Target: Dodecin domain-containing protein, a bacterial protein, shown here in a sequence that may be one domain of it: MPVERVTRVKGSSPISFQDALEEGLNRANKTLRGITQMDVLTQKARVQQGQIKEYVVEVDITFILEE
Starting binder and first reference, an antibody Fv with its heavy chain and then its light chain, each numbered sequentially from 1: VH: QVQLQQPGAEVVKPGASVRLSCKASGYDFALVDMNWVKQRPGQGLEWIGNIYPKTGKTNHNEKFKSKATLTADTSSSTAYMQLSSLTSDDSAVYYCARSAVGSRLLVYWGQGTTLTVSS VL: DVQMTQSPASLSVSVGETVTITCRASENIKKNLAWYQQKQGKSPQLLVYAASQLVAGVPSRFSGSGSGTQYSLKINSLQSEDFGSYYCQHVYKYPLTFGSGTKLEIK

The two are predicted to dock like this:
């Protein structure tokens, strides 16, 4: 079985939590290979002046080490 | 943070070609569509086309297919649009705009390059 | 290609009024419609996606609605910062065409 590792990433979006998840994955793909799973730890909305300004997700990303 | 940087202005002569640039940062440039949008002075927005930088696959509005050539350099995270056989009708602001990761929505916009075709 | 018909082309209205801008697609676009605001001298900014979903930071006085071929953007209790141009765009299939725009002037 291949060795897997986990790292924590935050993604954000002005659109939605779903898009924030996609943005986080896109950013992680820049530096990681073999991503197989994302575990959502938190979902937060940043609020300013009574309005949501940003959707933020914090995720643990599981990826396969290539040897 | 997603950022798209474009030169502010270009002045060129009729009949020439120009290559407009859009330097991207803050995301994996290769894996997200980059779009180009034209706006003539006092006019509306026109979608020119897009490119998926990893593969170089493009989609064009047919109106611009012979006028605009879209390319991307993943090593420099820069998208390019070459406009050929320039006329005064090509004088406009040209925006680059990045799609959302999972959809065709134009979420992040550059500041635009004002192209003036002048004799 | 999907054609987008946007109306009106311009409006002159007072602060506090309610405005409705409409956009009609030449075929069913299944709510794949976005609205953009462009203030003079600035880049467009996405306001609404999926016909009715507000982008974060957009004031609740904005609302989008519609389905099929008919869509609208409503601005309740217009504020002075709302003037500018508004564009619909479908994102249903290529080419991703814009409506012709609505210039909103506040008097």
């Amino acid at each position: 079985m291949p060795v897997e590792r986990v790292t924590r990433v935050k993604g954000s979006s002005p659109i939605s939590f779903q898009d924030a998840l996609e943005e986080g994955l896109n950013r992680a793909n820049k530096t990681l290979r073999g991503i197989t799973q994302m575990d959502v730890l938190t979902q937060k909305a940043r609020v300013q002046q009574g309005q949501i300004k940003e959707y933020v997700v914090e995720v643990d990303i599981t990826f396969i080490l290539e040897e | 943070q997603v950022q798209l940087q474009q030169p502010g202005a270009e002045v060129v002569k009729p009949g020439a070609s120009v290559r407009l640039s859009c330097k991207a940062s803050g995301y994996d440039f290769a894996l997200v569509d980059m779009n180009w949008v034209k706006q003539r002075p006092g006019q509306g927005l026109e979608w020119i086309g897009n490119i998926y930088p990893k593969t170089g696959k493009t989609n064009h509005n047919e109106k611009f297919k012979s006028k605009a050539t879209l390319t991307a350099d993943t090593s420099s995270s820069t998208a390019y649009m070459q406009l050929s056989s320039l006329t005064s009708d090509d004088s406009a602001v040209y925006y680059c705009a990045r799609s959302a990761v999972g959809s065709r929505l134009l979420v992040y916009w550059g500041q635009g390059t004002t192209l003036t075709v002048s004799s | 290609d999907v054609q987008m018909t946007q109306s009106p082309a311009s409006l002159s209205v007072s602060v506090g009024e309610t405005v409705t801008i409409t956009c009609r697609a030449s075929e069913n676009i299944k709510k794949n419609l976005a609205w953009y605001q462009q203030k003079q001298g600035k880049s467009p900014q996405l306001l609404v996606y999926a016909a009715s979903q507000l982008v974060a930071g957009v004031p609740s006085r904005f609302s989008g609605s519609g389905s099929g071929t008919q869509y609208s953007l409503k601005i309740n209790s217009l504020q002075s910062e709302d003037f500018g141009s508004y564009y619909c765009q479908h994102v249903y299939k290529y080419p991703l065409t814009f409506g012709s725009g609505t210039k909103l002037e506040i008097k």
Everything that follows, structures and outcomes alike, comes from computational prediction; no assay has tested any of it.

The first variant carries two mutations, heavy Gly102 to Lys in CDR-H3 and light Val91 to Thr in CDR-L3. Does it outrank the reference?

Result: Predicted binding is greatly improved, and this variant becomes the reference. Heavy Gly102 has no steady contact with the target, whereas heavy Lys102 packs against target Glu22, on a helix. The likely reason is charge: a positive side chain suits a negative neighbor. Light residue 91 has no steady contact before or after, so the contacts point to Lys102, although the two mutations are not separated. Heavy Val101 gives up its packing on target Asn26 but stays against Glu22 and Glu23.

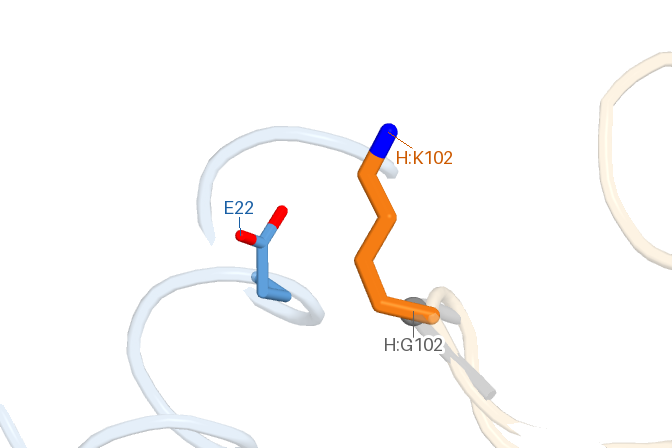
Heavy Gly102 to Lys beside target Glu22, with the old side chain in gray, the new one in orange and the target residue in blue. These views use one predicted model apiece and draw its polar contacts as dashes; the text counts only contacts that most of the models share.

The next variant makes two neighboring CDR-H3 residues more polar: heavy Ala100 to Ser and heavy Val101 to Thr. Is this expected to help or hurt?

Result: It ranks worse, so the reference stands. Heavy Val101 packs on target Glu22 and Glu23; Thr101 packs on Asn26 instead. At position 100, Ala grazes target Ile15 and Asp19, while Ser grazes only Asp19. Losing the contact with both glutamates may be what costs the variant, but this pair cannot say which mutation matters.

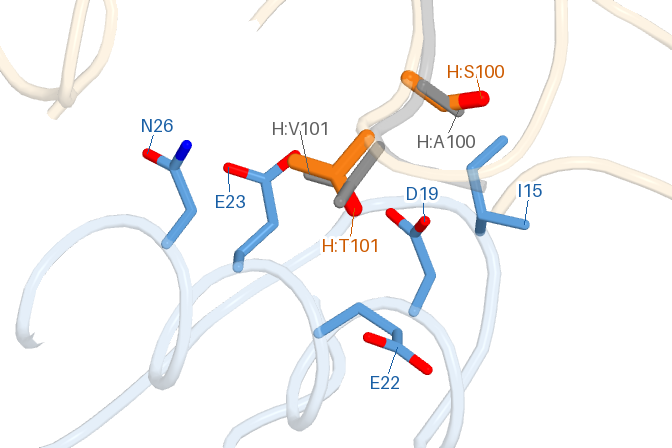
Heavy Val101 to Thr and Ala100 to Ser near target Ile15, Asp19, Glu22, Glu23 and Asn26.

Now heavy Val101 to Thr is made alone. What happens without the change at position 100?

Result: Predicted binding is again reduced, and the reference is kept. The contact shift is the same: Val101 sits against target Glu22 and Glu23, and Thr101 moves to Asn26. This single mutation is therefore enough to lower the prediction. Thr is close to Val in size but more polar, so the loss of nonpolar surface is a plausible cause.

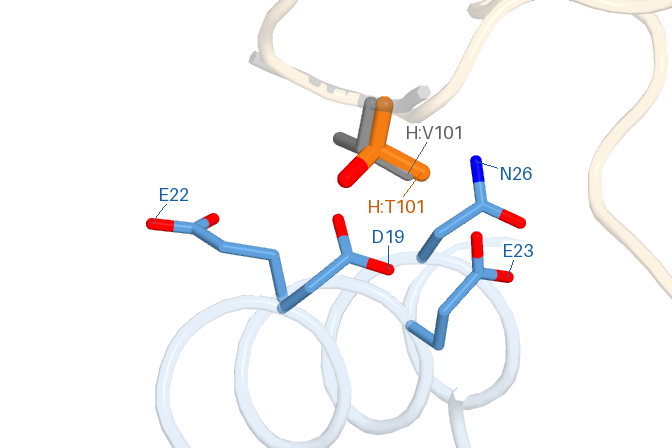
Heavy Val101 to Thr near target Asp19, Glu22, Glu23 and Asn26.

This variant places larger, ring-bearing side chains in two loops: heavy Val32 to His in CDR-H1 and light Ala56 to Tyr in CDR-L2. How does it rank?

Result: It ranks far worse and is set aside. In the reference, light Ala56 pairs backbone to backbone with target Pro14 and packs on Pro14, Ile52, Lys53 and Tyr55, where a loop meets a strand. Heavy Val32 only grazes target Asn26. The model cannot place the variant reliably, so its new contacts cannot be read. Tyr's bulk may be too much for the close fit around Ala56, but the His mutation could also contribute.

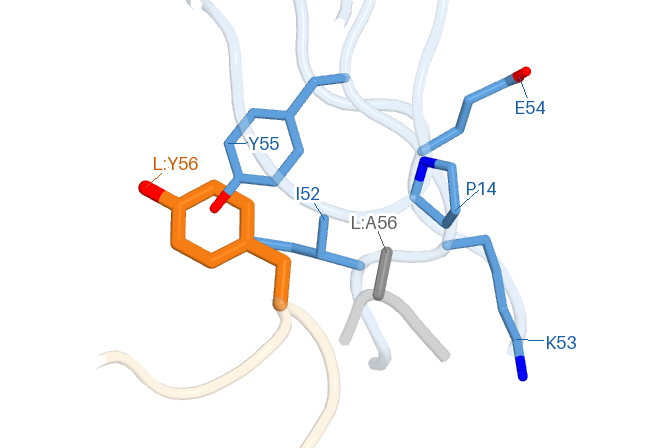
Light Ala56 to Tyr near target Pro14, Ile52, Lys53, Glu54 and Tyr55.

Heavy Val101 to Arg puts a long, positively charged side chain in CDR-H3, on a target surface that includes glutamates. Does the charge pay off?

Result: No; the variant is predicted to bind much worse, and the reference remains. Val101 packs on target Glu22 and Glu23, so attraction might have been expected. Instead, the predicted arrangement becomes too uncertain to show where Arg101 goes. Size is one possible problem, but the contacts do not settle the matter.

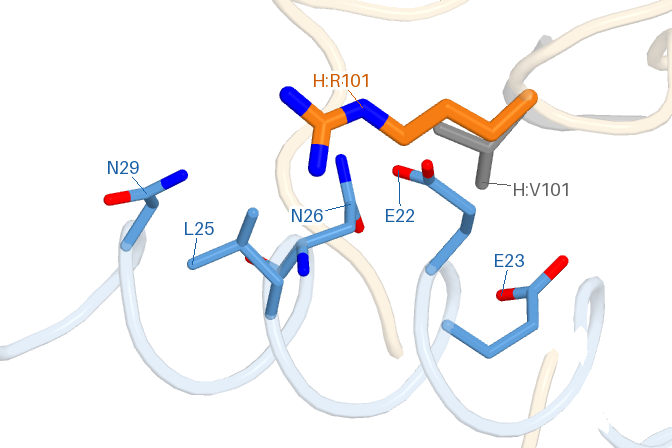
Heavy Val101 to Arg near target Glu22, Glu23, Leu25, Asn26 and Asn29.

Light Tyr49 to Trp exchanges one aromatic residue for a larger one, in the framework just before CDR-L2. Better or worse?

Result: Predicted binding is improved, and Trp49 is carried forward in the new reference. Tyr49 packs on target Ile15, and its side chain hydrogen-bonds to that residue's backbone. Trp49 keeps the packing but loses the hydrogen bond. Its larger aromatic surface probably more than makes up for the loss against this nonpolar loop residue.

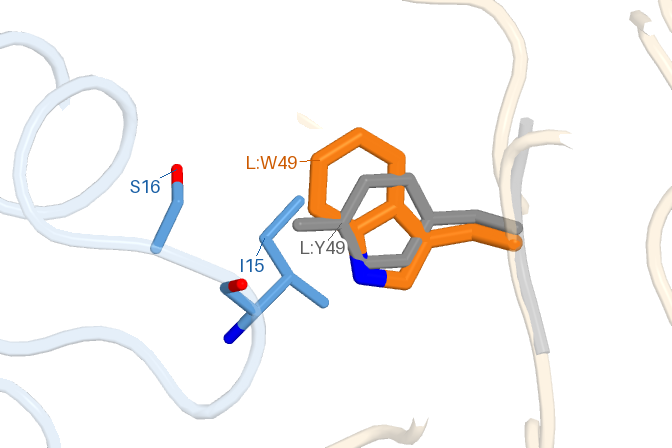
Light Tyr49 to Trp near target Ile15 and Ser16.

Two heavy-chain mutations alter charge here: Tyr27 to Asp in CDR-H1 and Arg98 to Gln in CDR-H3. What is the predicted effect?

Result: Predicted binding is greatly reduced, and the reference stays as it is. Heavy Arg98 forms a salt bridge with target Glu23, which a neutral Gln cannot do. Heavy Tyr27 merely brushes target Asn26, Arg27 and Lys30. The variant's pose is not dependable, so neither new side chain can be assigned a contact. The missing salt bridge is a reasonable suspect, but the two mutations remain tangled.

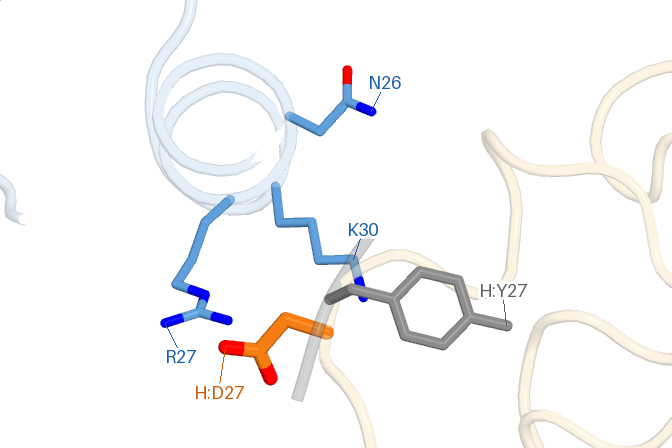
Heavy Tyr27 to Asp near target Asn26, Arg27 and Lys30.

In CDR-H3, heavy Lys102 to Asp reverses a charge, and heavy Leu105 to Ile reshapes a nonpolar side chain. Does the variant hold up?

Result: It ranks far worse than the reference and is not kept. Lys102 packs on target Glu22, while Asp102 places a negative charge close to that same negative residue. Repulsion between like charges is the likely reason. Position 105 brushes target Ile15 with either side chain, so it offers no visible explanation, though its effect is not tested separately.

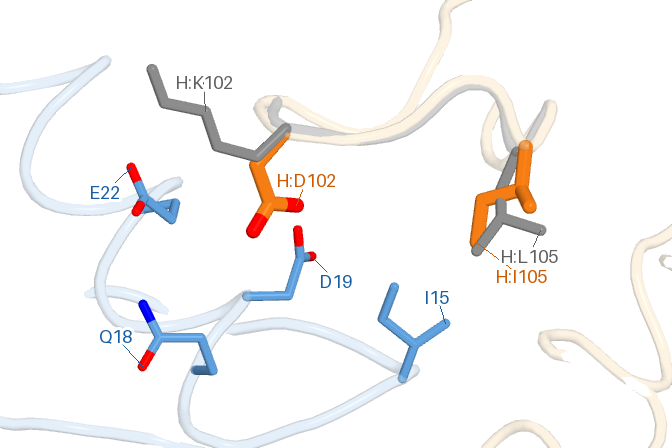
Heavy Lys102 to Asp and Leu105 to Ile near target Ile15, Gln18, Asp19 and Glu22.

Heavy Val32 to His returns, this time with light Ala56 to Ile, a nonpolar but bulkier replacement in CDR-L2. Is a greasy side chain tolerated?

Result: The variant is predicted to bind far worse, leaving the reference unchanged. Ala56 joins its backbone to that of target Pro14 and packs on Pro14, Ile52, Lys53 and Tyr55. With the mutations in place, the model gives no trustworthy arrangement. Extra size at position 56 may again be the difficulty, but His32 is present too and cannot be cleared.

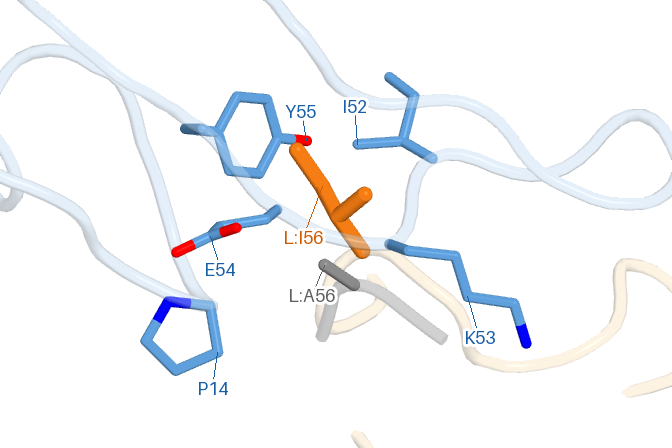
Light Ala56 to Ile, laid onto the earlier design's pose, near target Pro14, Ile52, Lys53, Glu54 and Tyr55.

Next come heavy Tyr27 to His in CDR-H1 and heavy Val101 to Leu in CDR-H3. Does a slightly larger nonpolar residue at 101 accompany a gain?

Result: No, the variant ranks worse, and the reference is retained. Leu101 keeps Val101's packing on target Glu22 and Glu23 and adds Asn26. His27 still grazes Asn26 and Lys30 but no longer reaches Arg27, a weak contact to begin with. The contacts do not clearly explain the drop, and they show that more packing need not mean a better prediction.

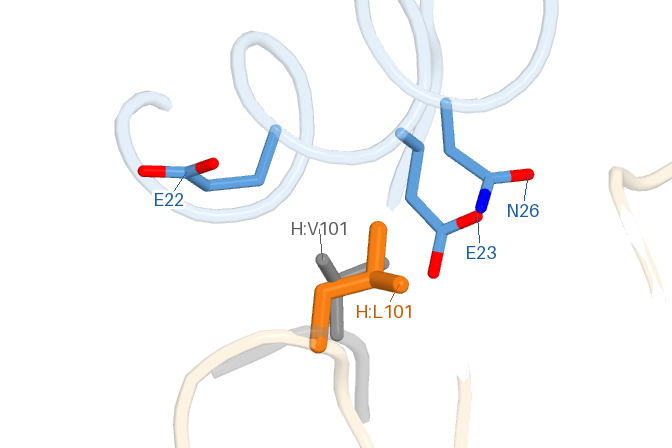
Heavy Val101 to Leu near target Glu22, Glu23 and Asn26.

Heavy Asp28 to Glu lengthens an acidic side chain in CDR-H1, while heavy Leu105 to His brings a polar ring into CDR-H3. What is the outcome?

Result: Predicted binding is reduced, so the reference carries on. Position 28 looks the same with either acid: a backbone hydrogen bond to target Asn26 and packing on Asn26 and Lys30. Residue 105 still only skims target Ile15. Elsewhere, heavy Val107 loses its packing on target Pro14. A polar His may suit this nonpolar area less well than Leu, but the pair does not isolate that effect.

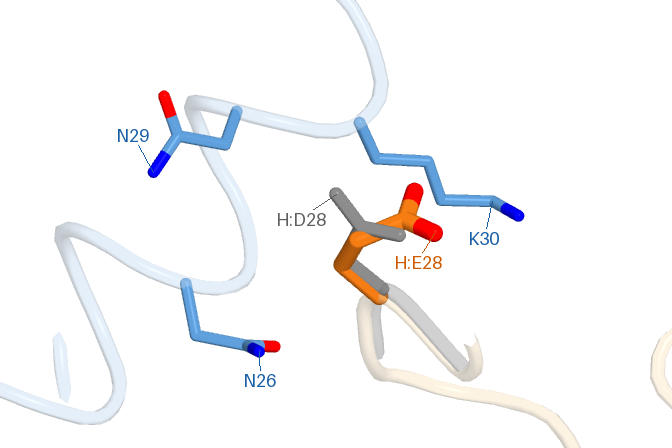
Heavy Asp28 to Glu near target Asn26, Asn29 and Lys30.

Light Ala56 to Lys is tried with no other mutation. Can CDR-L2 accept a long, charged side chain here?

Result: It is expected to hurt badly, and Ala56 remains in the reference. Ala56 makes a backbone-to-backbone hydrogen bond with target Pro14 and packs on Pro14, Ile52, Lys53 and Tyr55. The Lys56 variant has no reliably predicted pose. A long side chain may not fit, and its positive charge lies in a region that already includes target Lys53. Here the loss belongs to position 56 alone.

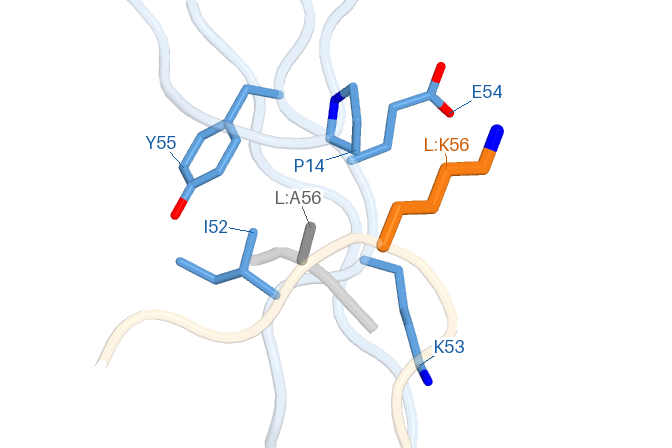
Light Ala56 to Lys near target Pro14, Ile52, Lys53, Glu54 and Tyr55.

Two CDR-H1 mutations come together: heavy Gly26 to Pro and heavy Asp28 to Gln. Does changing this stretch help?

Result: The variant ranks better, and both mutations enter the reference. Gly26 barely meets target Arg27, whereas Pro26 makes a backbone hydrogen bond to it. Gln28 preserves what Asp28 does, with a backbone hydrogen bond to Asn26 and packing on Asn26 and Lys30. The new contact at position 26 may account for the gain, but Gln28 could share in it.

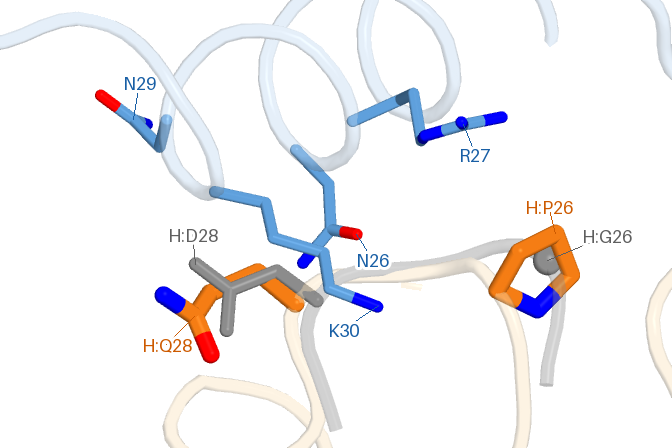
Heavy Asp28 to Gln and Gly26 to Pro near target Asn26, Arg27, Asn29 and Lys30.

Now heavy Pro26 to Ala in CDR-H1 is joined by heavy Val107 to Asp in CDR-H3. How does the variant compare?

Result: Predicted binding falls sharply, and the reference is unchanged. Pro26 has its backbone hydrogen bond to target Arg27, and Val107 packs on target Pro14. Neither contact can be traced in the variant, whose pose is unreliable. A charged Asp is probably a poor match for nonpolar Pro14, but the share due to losing Pro26 is unknown.

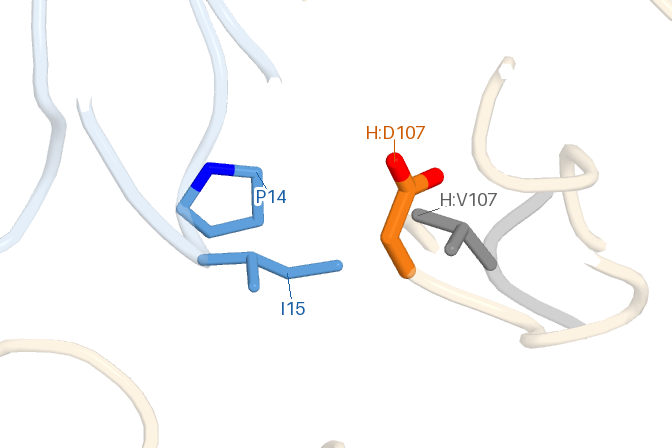
Heavy Val107 to Asp near target Pro14 and Ile15.

Heavy Leu31 to Gly strips a side chain from CDR-H1, and heavy Tyr108 to Arg adds a charge in CDR-H3. Does this improve on the reference?

Result: It ranks worse and goes no further. Leu31 lightly touches target Asn26 and Asn29; Gly31 keeps only the Asn26 touch. Tyr108 skims Pro14 and Glu23, while Arg108 skims Pro14 alone, so its charge finds no visible partner in Glu23. Heavy Val107 gains packing on Ile15, but light Trp49 loses Ser16. The smaller contact area may matter, with no way to divide the blame.

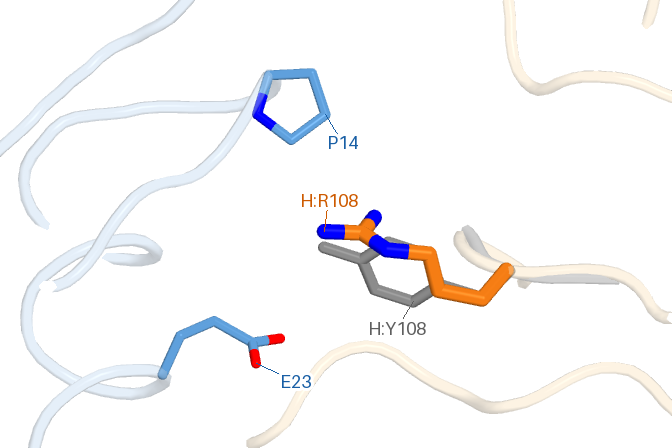
Heavy Tyr108 to Arg near target Pro14 and Glu23.

Heavy Lys102 to Tyr swaps charge for an aromatic ring, and light Trp49 to Leu swaps an aromatic for a smaller nonpolar residue. What follows?

Result: The variant is predicted to bind much worse, and the reference holds. Tyr102 still packs on target Glu22 but lacks Lys's positive charge. Leu49 still packs on Ile15 but no longer on Ser16. Lost charge attraction and lost aromatic surface are both plausible causes, and the pair leaves their shares open.

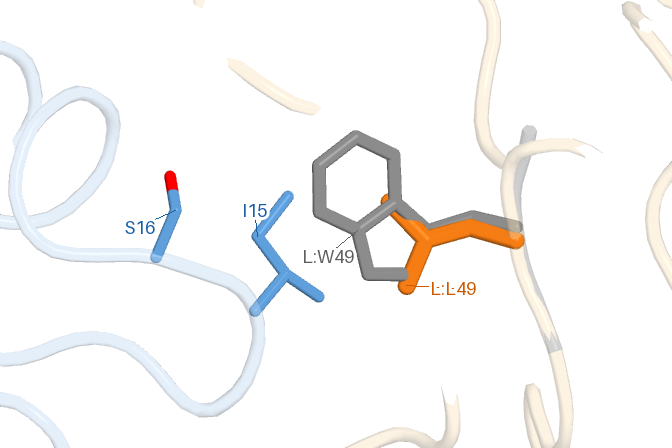
Light Trp49 to Leu near target Ile15 and Ser16.

Heavy Leu31 to Ile in CDR-H1 and heavy Val107 to Ile in CDR-H3 are both conservative, nonpolar mutations. Do they make a difference?

Result: Yes, predicted binding is reduced, and the reference is not replaced. Ile31 makes the same light touches on target Asn26 and Asn29 as Leu31. Ile107 keeps Val107's packing on Pro14 and adds Ile15. Nothing in these contacts explains the poorer ranking.

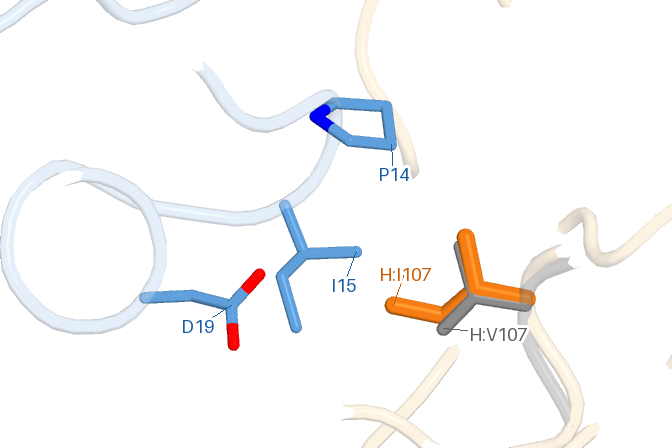
Heavy Val107 to Ile near target Pro14, Ile15 and Asp19.

The overall best is therefore the reference with heavy Pro26, Gln28 and Lys102 and light Trp49 and Thr91, which ranks far better than the starting binder in prediction: VH: QVQLQQPGAEVVKPGASVRLSCKASPYQFALVDMNWVKQRPGQGLEWIGNIYPKTGKTNHNEKFKSKATLTADTSSSTAYMQLSSLTSDDSAVYYCARSAVKSRLLVYWGQGTTLTVSS VL: DVQMTQSPASLSVSVGETVTITCRASENIKKNLAWYQQKQGKSPQLLVWAASQLVAGVPSRFSGSGSGTQYSLKINSLQSEDFGSYYCQHTYKYPLTFGSGTKLEIK

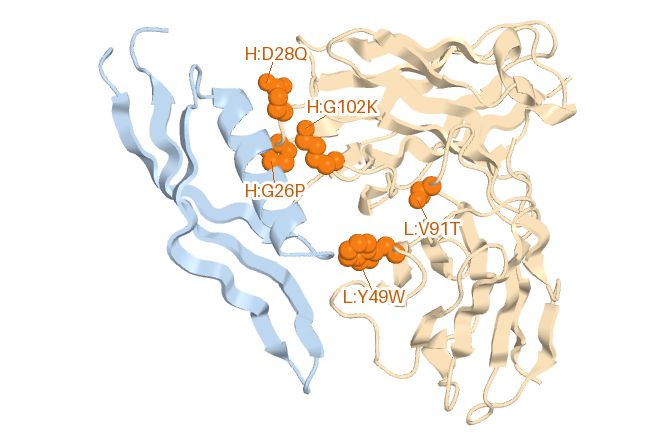
The whole final complex, with the target in pale blue, the binder in pale orange and the side chains that differ from the start as orange spheres.

What does this target want from a binder? On its helix, the predictions favor positive charge facing the glutamates, but only at particular positions. Heavy Lys102 suits Glu22, and Asp or Tyr there accompanies a large loss, though always alongside another mutation. Heavy Arg98 has a salt bridge with Glu23 that looks worth keeping. Heavy Val101, between them, is best left as a compact nonpolar residue: Thr and Arg each hurt alone, and Leu comes with a loss in a pair.

Around the Pro14 to Ser16 loop, the predictions favor nonpolar and aromatic surface. Light Trp49 outranks Tyr in a direct comparison, while Leu appears only in a poorer pair. Heavy Val107 also suits this area; Asp and Ile both accompany losses, so neither charge nor extra size has shown a benefit. Light Ala56 should stay small, since Lys alone is predicted to be very harmful and Tyr and Ile fail in pairs. Its neighbor light Gly57 adds a backbone hydrogen bond to target Ile52.

In CDR-H1, heavy Pro26 and Gln28 are favored as a pair, through backbone hydrogen bonds to target Arg27 and Asn26; their separate contributions remain open. What to avoid is negative charge near Glu22, bulk at light position 56, and the assumption that an added contact must improve the prediction.